# Side-chain requirements of a minibinder against a bacterial adenylate cyclase

The site considered here, on an adenylate cyclase from Pseudomonadota, posed a problem of mixed chemistry. Its helices presented glycines and nonpolar side chains, which offer little to hydrogen bond with, close to charged groups that are costly to bury without a partner. A binder had to accommodate both kinds of surface. Every structure and binding outcome described below came from computation, and none from experiment.

Target sequence: MNPGIEGIVGMYVKLGELDTLQRMKEHRQNLLDQCVDTAHFSFDVTRSIYRSDLEVIEAGIESLSGEVTGHVDVFNENRIAGWALYDRHPDKRVTIDIYFNGDHVGEVVADQFRKDLLKLNKGDGHHAFMFEPPAGSYQPPLQLEIRAARRKVLKAVTVEPPAVPAEPAMDAEAK

Starting binder sequence: SSSEQRLFFYILDLRLEEKYIKPNLEGMDESKKKAVKKFLKQMKKLYKEVEKIYKNKSVEEAEEYLEKSISKIVEEV

Here is the predicted structure of the unmutated complex.
């Protein structure tokens, strides 16, 4: 096992750098394809190392590139809730990140059971999430972003304060 | 010999990142570029220390140090 490549891939996964990982894969595959034995040299060990590198890179790519489906069911000062799953890897759990006005306010895992998810063929039904905003943090107007798998935006919205009821003159209230 | 070959490929992976993959940083925002550059500097220092441990102690101690140190570096990303 090559700890160096695991570290490099882990760094790119944390940064969400799918394109960079795909270029790493292509480069390693090209190196592997060039490992052709001669009468005087066997590439057996070198091929084994490049195949091991490719396995690590492919796992990182799968972590980032798996199609994610999800929905935010509710967002208010008391809770933010919904679900998310990897379409091709329903046994994995999606990480949900919540941002208020660009600031990271929370991280939860979409691993809670909801029977309706199971009935709708959303994996094993353990794909729900719930986050309770810190007291006082949910203050409209608010730029809300909810991101799944470090990359997919499930919700991006400016939450507005409740509208002031219209008056016959439209602007008759304390303008 | 196989221990030496493994160490060679650890260093090779870093050099491939610097020479063939790192120029593709142009598509990253500035904070990501900074994180990648910091990570590569930390890895370069780490491989120099791993080489010293390998030469002065053992391959097993060098690999243990590498694994522990990489985990800490990745946690900081």
């Amino acid at each position: 096992m090559n700890p160096g490549i695991e570290g490099i891939v882990g760094m790119y996964v944390k940064l969400g750098e799918l394109d960079t990982l795909q270029r790493m894969k292509e480069h390693r595959q090209n190196l592997l394809d060039q490992c052709v034995d001669t009468a005087h040299f066997s590439f057996d060990v070198t091929r084994s190392i490049y195949r091991s590198d490719l396995e690590v890179i492919e796992a990182g790519i799968e972590s980032l590139s798996g199609e994610v489906t999800g929905h935010v069911d509710v967002f208010n000062e008391n809770r933010i809730a919904g679900w998310a799953l990897y379409d091709r890897h329903p046994d994995k759990r999606v990480t949900i990140d919540i941002y208020f006005n660009g600031d990271h306010v929370g991280e939860v895992v979409a691993d809670q059971f909801r029977k309706d998810l199971l009935k709708l063929n959303k994996g094993d039904g353990h794909h729900a999430f719930m986050f309770e905003p810190p007291a006082g943090s949910y203050q409209p107007p608010l730029q809300l972003e909810i991101r799944a798998a470090r990359r997919k935006v499930l919700k991006a919205v400016t939450v507005e304060p409740p509208a002031v009821p219209a008056e016959p003159a439209m602007d008759a209230e304390a303008k | 010999s196989s221990s030496e070959q493994r160490l060679f490929f650890y260093i090779l992976d870093l050099r491939l990142e610097e020479k063939y993959i790192k120029p593709n940083l142009e598509g990253m925002d500035e904070s990501k570029k900074k994180a990648v550059k910091k990570f590569l500097k930390q890895m370069k220092k780490l491989y120099k220390e791993v080489e010293k441990i390998y030469k002065n102690k053992s391959v097993e101690e060098a690999e243990e140090y590498l694994e522990k140190s990489i985990s800490k570096i990745v946690e900081e990303v």

The binder had 77 residues and three helices. In the starting model, its first helix ran past the target's N2, H27 and R28, its second covered I8, M11 and L15, and its third reached from P3 to K14. Each mutant was made from, and compared with, the best design so far, termed the parent. All substitutions were in the binder.

## M28L

Carrying M28L, the binder was predicted to interact more strongly with the target than the starting design did. In the loop after the first helix, methionine had rested against the target's Y12 and E17, whereas the shorter, branched leucine touched only E17. The binder also shifted, bringing its K19 against the target's H27 and its Y20 against I5, while its Y10 left the target's N-terminus. The gain may therefore have reflected the new seating more than any contact of the leucine. This mutant became the parent.

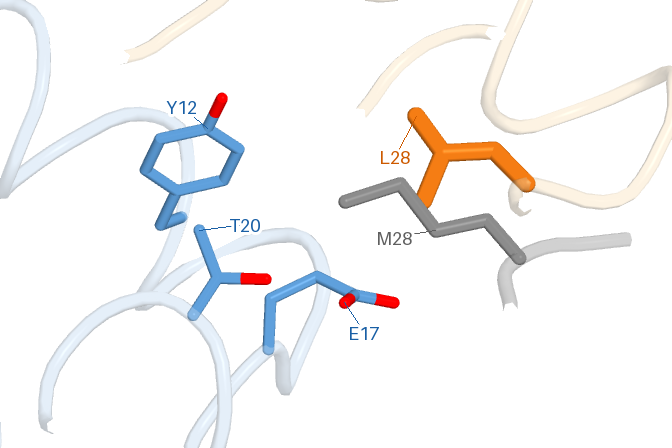
M28L beside target Y12, E17 and T20, with the old side chain in gray, the new one in orange and target residues in blue. Each close-up shows one of several predicted models, with close polar atoms joined by dashes; a bond that most other predictions lack is treated as absent in the text.

## Y10N, L16D and N24I

Together, Y10N, L16D and N24I gave a far worse predicted binder, which could not be placed on the target with confidence. All three lay in the first helix. In the parent, Y10 had no persistent contact, L16 lay against the target's G4 and I5, and N24 touched T20 and hydrogen bonded to R23. Putting a carboxylate against nonpolar surface and removing a hydrogen-bonding amide were both plausible costs, but could not be separated. The parent was kept.

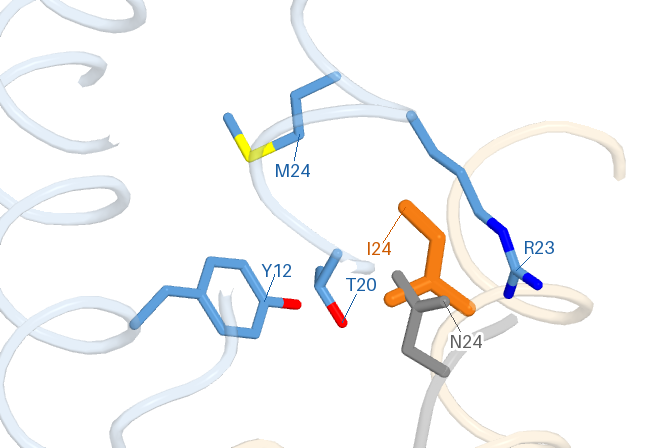
N24I with target Y12, T20, R23 and M24.

## Y10H, L16V and V74L

The computed outcome of combining Y10H, L16V and V74L was strongly negative for binding. The binder moved, with its H10 hydrogen bonding to the target's N2 and its V16 meeting H27 instead of G4 and I5. In the third helix, L74 kept valine's contacts with the target's G7 and G10, reached M11, and bonded through its backbone to K14. These added contacts did not explain the loss, and no single substitution could be blamed. None was retained.

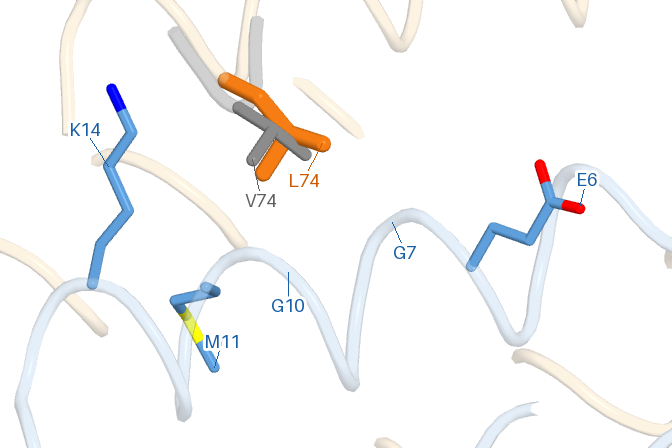
V74L with target E6, G7, G10, M11 and K14.

## P23E

Predicted affinity went up with P23E. Neither residue made lasting contact with the target from this position in the first helix. Proline lacks the amide hydrogen needed for regular helical bonding, so glutamate may have helped by relaxing the helix. Elsewhere, the binder's F9 regained the target's I49 and its Y10 again bonded to the backbone of M1, while the K19 and Y20 contacts acquired with M28L were lost. P23E was carried forward.

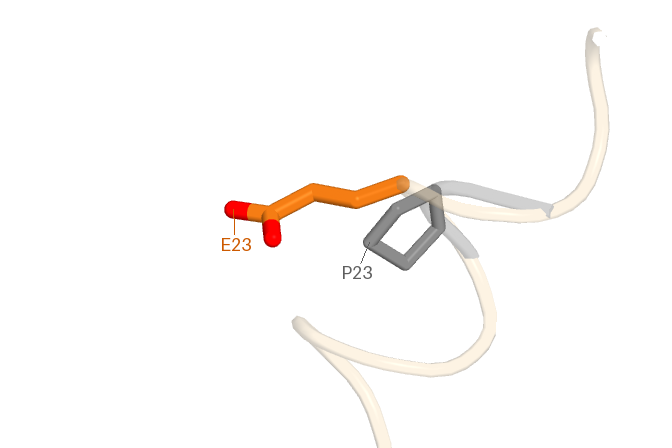
P23E, with no target residue near enough to be drawn.

## V77I

Modelled binding strength for V77I seemed lower than for the parent. The binder's C-terminal valine had nestled among the target's M11, K14 and L15, and isoleucine kept M11 and K14 but lost L15. Its extra carbon apparently fitted this nonpolar corner less well, and valine was kept.

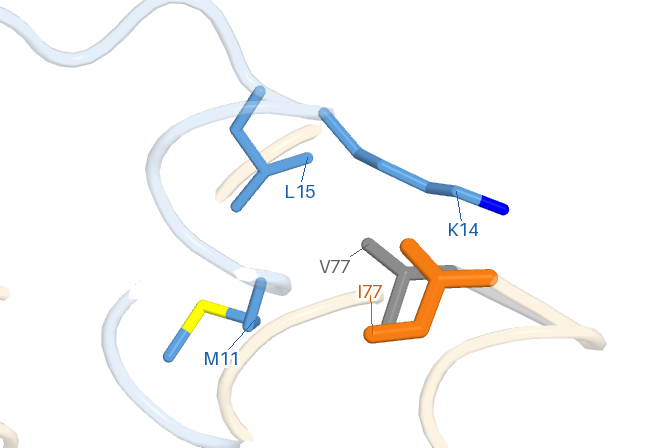
V77I with target M11, K14 and L15.

## F39W

F39W greatly hurt predicted binding. From the second helix, tryptophan covered the same target residues as phenylalanine, namely G7, I8 and M11. Other contacts disappeared, however: binder E17 left the target's I5, Y20 lost its hydrogen bond to the backbone of T20, and the V74 backbone released K14. The larger indole probably acted as a wedge, holding the neighbouring helices off the surface. The substitution was discarded.

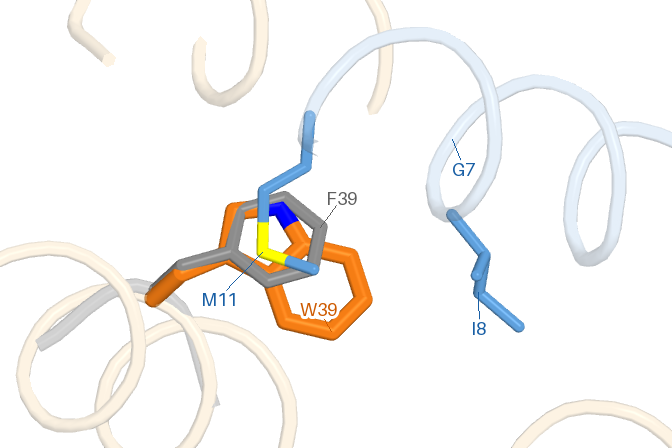
F39W with target G7, I8 and M11, the old binder being laid onto the new pose.

## E76Y

With E76Y, the modelled interaction was weaker than the parent's. At the end of the third helix, both residues only grazed the target's K14, so the contacts did not account for the difference. Losing a negative charge near that lysine was one possible cause. Glutamate stayed.

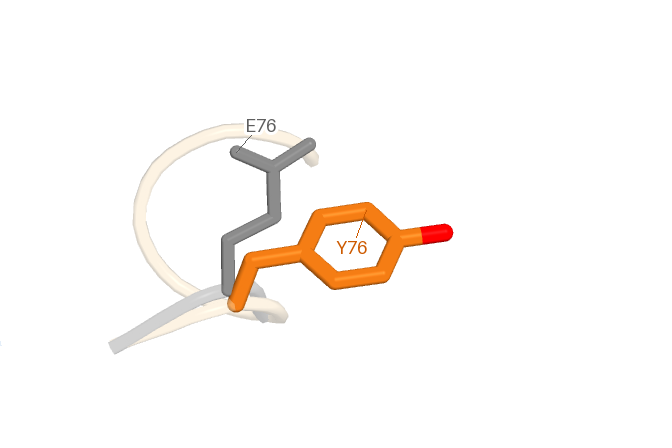
E76Y, with no target residue within drawing range.

## I70L

I70L made a worse predicted binder. Isoleucine in the third helix had touched the target's P3. Leucine reached G7 as well, but the hydrogen bond from the binder's V74 backbone to the target's K14 was lost. Moving the branch point outward may have displaced the end of the helix, and the substitution was dropped.

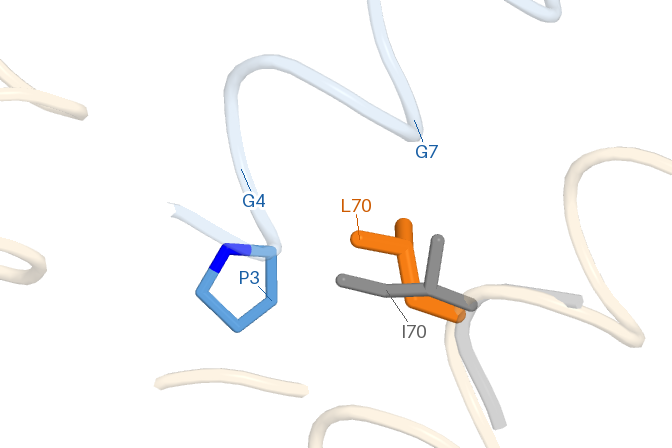
I70L with target P3, G4 and G7.

## E17A, Y20F and N24Q

The computed effect of E17A, Y20F and N24Q, all in the first helix, was positive for binding. The binder's E17 had formed a salt bridge with the target's R28 while lying against the nonpolar I5 and I8, and alanine only brushed all three. Binder Y20 had touched the target's M24 and hydrogen bonded to the backbone of T20 and M24, whereas phenylalanine spread across T20, R23, M24 and H27. Binder Q24 preserved asparagine's contact with T20 and its hydrogen bond to R23.

Removing a charge from nonpolar surroundings and seating the ring more broadly may have outweighed the lost polar bonds, although the contributions were not isolated. All three substitutions entered the parent.

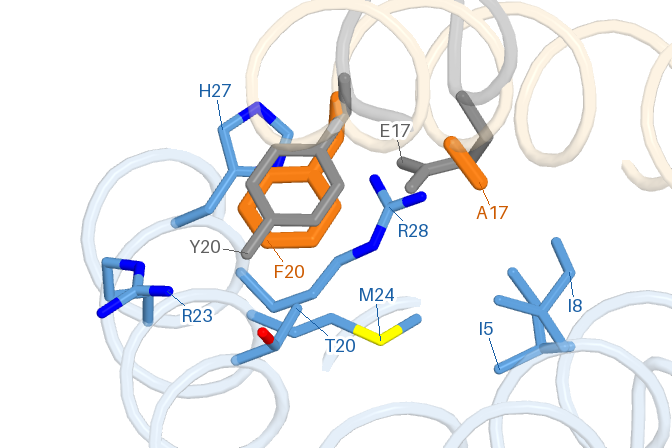
Y20F and E17A with target I5, I8, T20, R23, M24, H27 and R28.

## F20E

The affinity prediction fell with F20E. Glutamate hydrogen bonded to the target's H27 and formed a salt bridge with R28, but gave up the ring's contacts with T20, R23 and M24. The binder's D13 also lost a backbone hydrogen bond to R28. Covering this patch appeared to be worth more than pairing with its polar groups, and phenylalanine was retained.

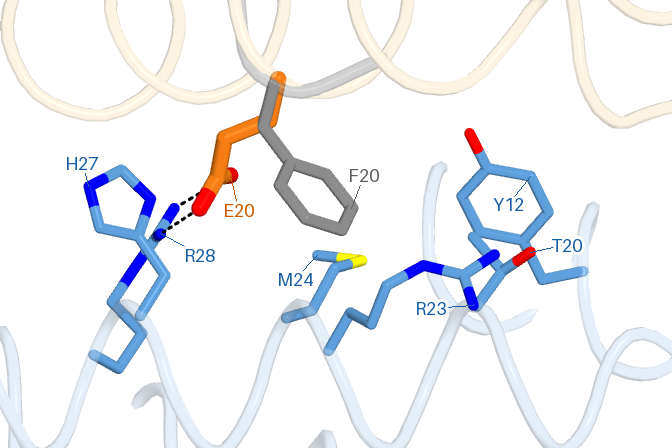
F20E with target Y12, T20, R23, M24, H27 and R28.

## A35T, K52E and E67M

Predicted binding strength with A35T, K52E and E67M seemed about level with the parent. In the second helix, threonine met the target's L15 more fully than alanine had, although the binder's V77 lost hold of that same leucine. Position 52 had no stable target contact with either charge, and in the third helix methionine lay against the target's P3 as glutamate had. The substitutions may have been individually neutral or may have cancelled, and the parent was unchanged.

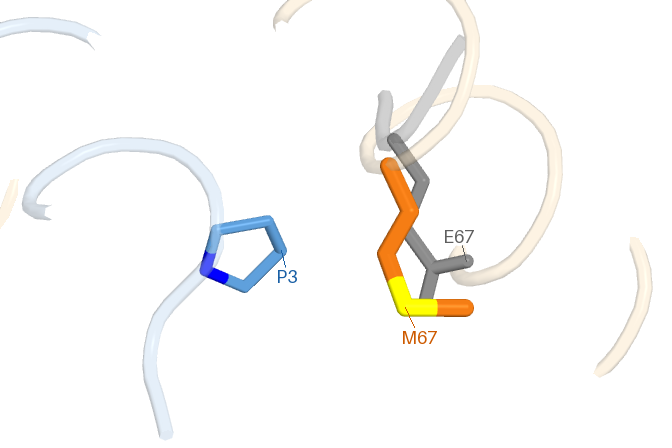
E67M with target P3.

## Q24M and F39N

The pairing of Q24M and F39N severely hurt predicted binding. Methionine still touched the target's T20 and R23 but could not reproduce glutamine's hydrogen bond to the arginine. Asparagine at position 39 kept the target's M11 and lost I8, leaving a small polar group where a ring had covered nonpolar surface. Either change could have been costly, and neither was kept.

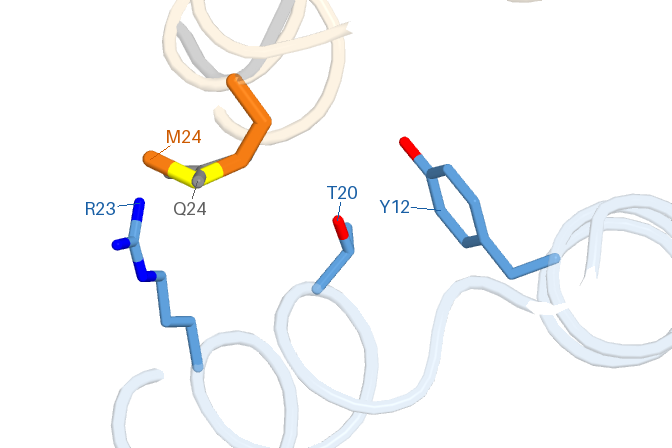
Q24M with target Y12, T20 and R23.

## E75D

Carrying E75D, the binder formed a predicted interaction that roughly matched the parent's. This third-helix residue hydrogen bonded to the target's K14 through its backbone in both models, which probably explained why shortening the acidic side chain mattered little. The parent retained glutamate.

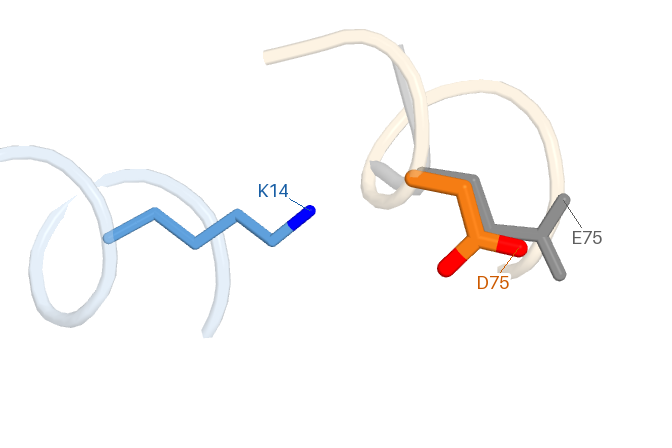
E75D with target K14.

## E67M and I70V

E67M with I70V gave a better predicted binder. In the third helix, methionine reached the target's M1 as well as P3, while valine kept P3 and gave up isoleucine's contact with G4. In the first helix, binder F9 traded the target's V45 for T46 and Y50, and L16 gained H27.

The smaller valine may have let the binder settle differently around the target's N-terminus. E67M had brought no net gain alongside A35T and K52E, but valine was never tested alone, so the credit belonged to the pair. Both were carried forward.

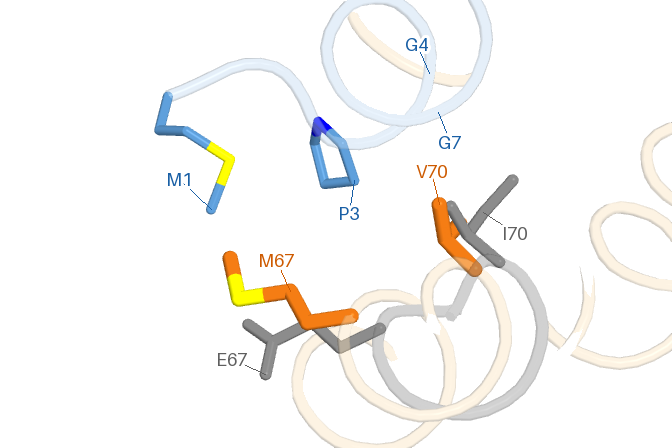
I70V and E67M with target M1, P3, G4 and G7.

## D13G and F20Y

The computed result for D13G with F20Y was strongly negative for binding. In the first helix, aspartate had hydrogen bonded to the target's N2 and formed a salt bridge with R28. Glycine, which also tends to destabilize helices, made no lasting contact. Tyrosine recovered hydrogen bonds to the target backbone at T20 and M24 but covered less of the patch than phenylalanine. Losing the aspartate's partners was a plausible cause, though the two effects were confounded. The pair was rejected.

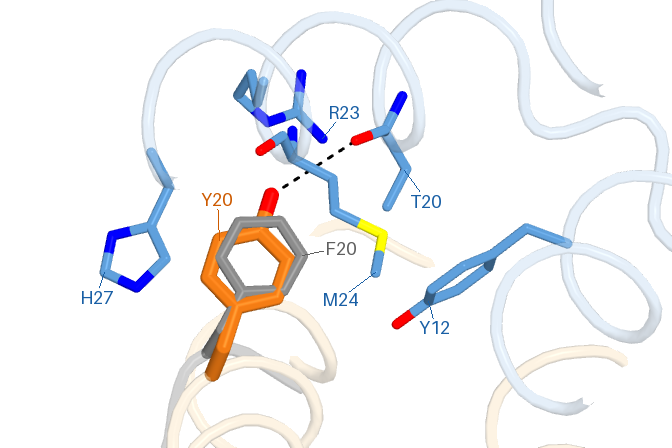
F20Y with target Y12, T20, R23, M24 and H27.

## D13Y

Predicted affinity dropped sharply with D13Y. Tyrosine removed aspartate's proximity to the like-charged D53 of the target, hydrogen bonded to D53 and R28, and lay against N2, G4 and I5. Yet the salt bridge to R28 and the hydrogen bond to N2 were gone, and binder F9 lost the target's T46 and Y50 while L16 lost H27. As with glycine, this suggested that a compact carboxylate helped to seat the first helix. Aspartate was kept.

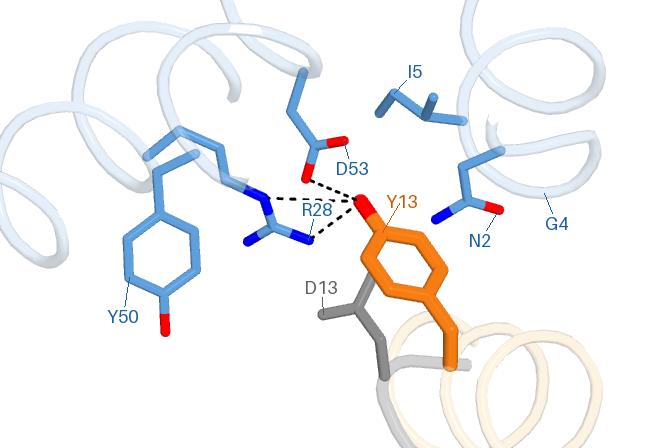
D13Y with target N2, G4, I5, R28, Y50 and D53.

## The resulting design and the preferences of the site

The best design combined E17A, Y20F, P23E, N24Q, M28L, E67M and I70V. It was predicted to bind far better than the starting design, and its interface was modelled with confidence.

Final binder sequence: SSSEQRLFFYILDLRLAEKFIKEQLEGLDESKKKAVKKFLKQMKKLYKEVEKIYKNKSVEEAEEYLMKSVSKIVEEV

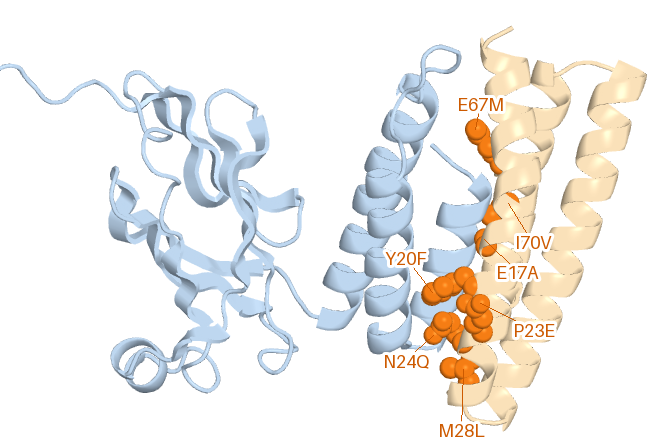
The final complex, with the target in pale blue, the binder in pale orange and side chains that differ from the start as orange spheres.

The predictions favored closely fitted nonpolar side chains along the target's N-terminal helix: binder F39 over G7, I8 and M11, V77 among M11, K14 and L15, and M67 with V70 around P3. Binder V74 lay over the target's G7 and G10, and its backbone, like that of E75, bonded to K14. On the binder's first helix, the predictions favored phenylalanine at position 20 across the target's T20, R23, M24 and H27, accompanied by a small residue at 17 and a helix-compatible one at 23. Leucine was preferred to methionine at loop position 28. Binder F9, Y10 and L16 completed the modelled interface, although none was varied alone.

Polar groups were favored at particular sites, most clearly aspartate at binder position 13, facing the target's N2 and R28, and more tentatively an amide at 24, facing R23. The predictions argued against extra bulk at positions 13, 39 and 77, leucine at 70, tyrosine at 76, and exchanging the ring at 20 for a charge. New contacts at a substituted residue were a poor guide to predicted binding when they came at the expense of contacts elsewhere.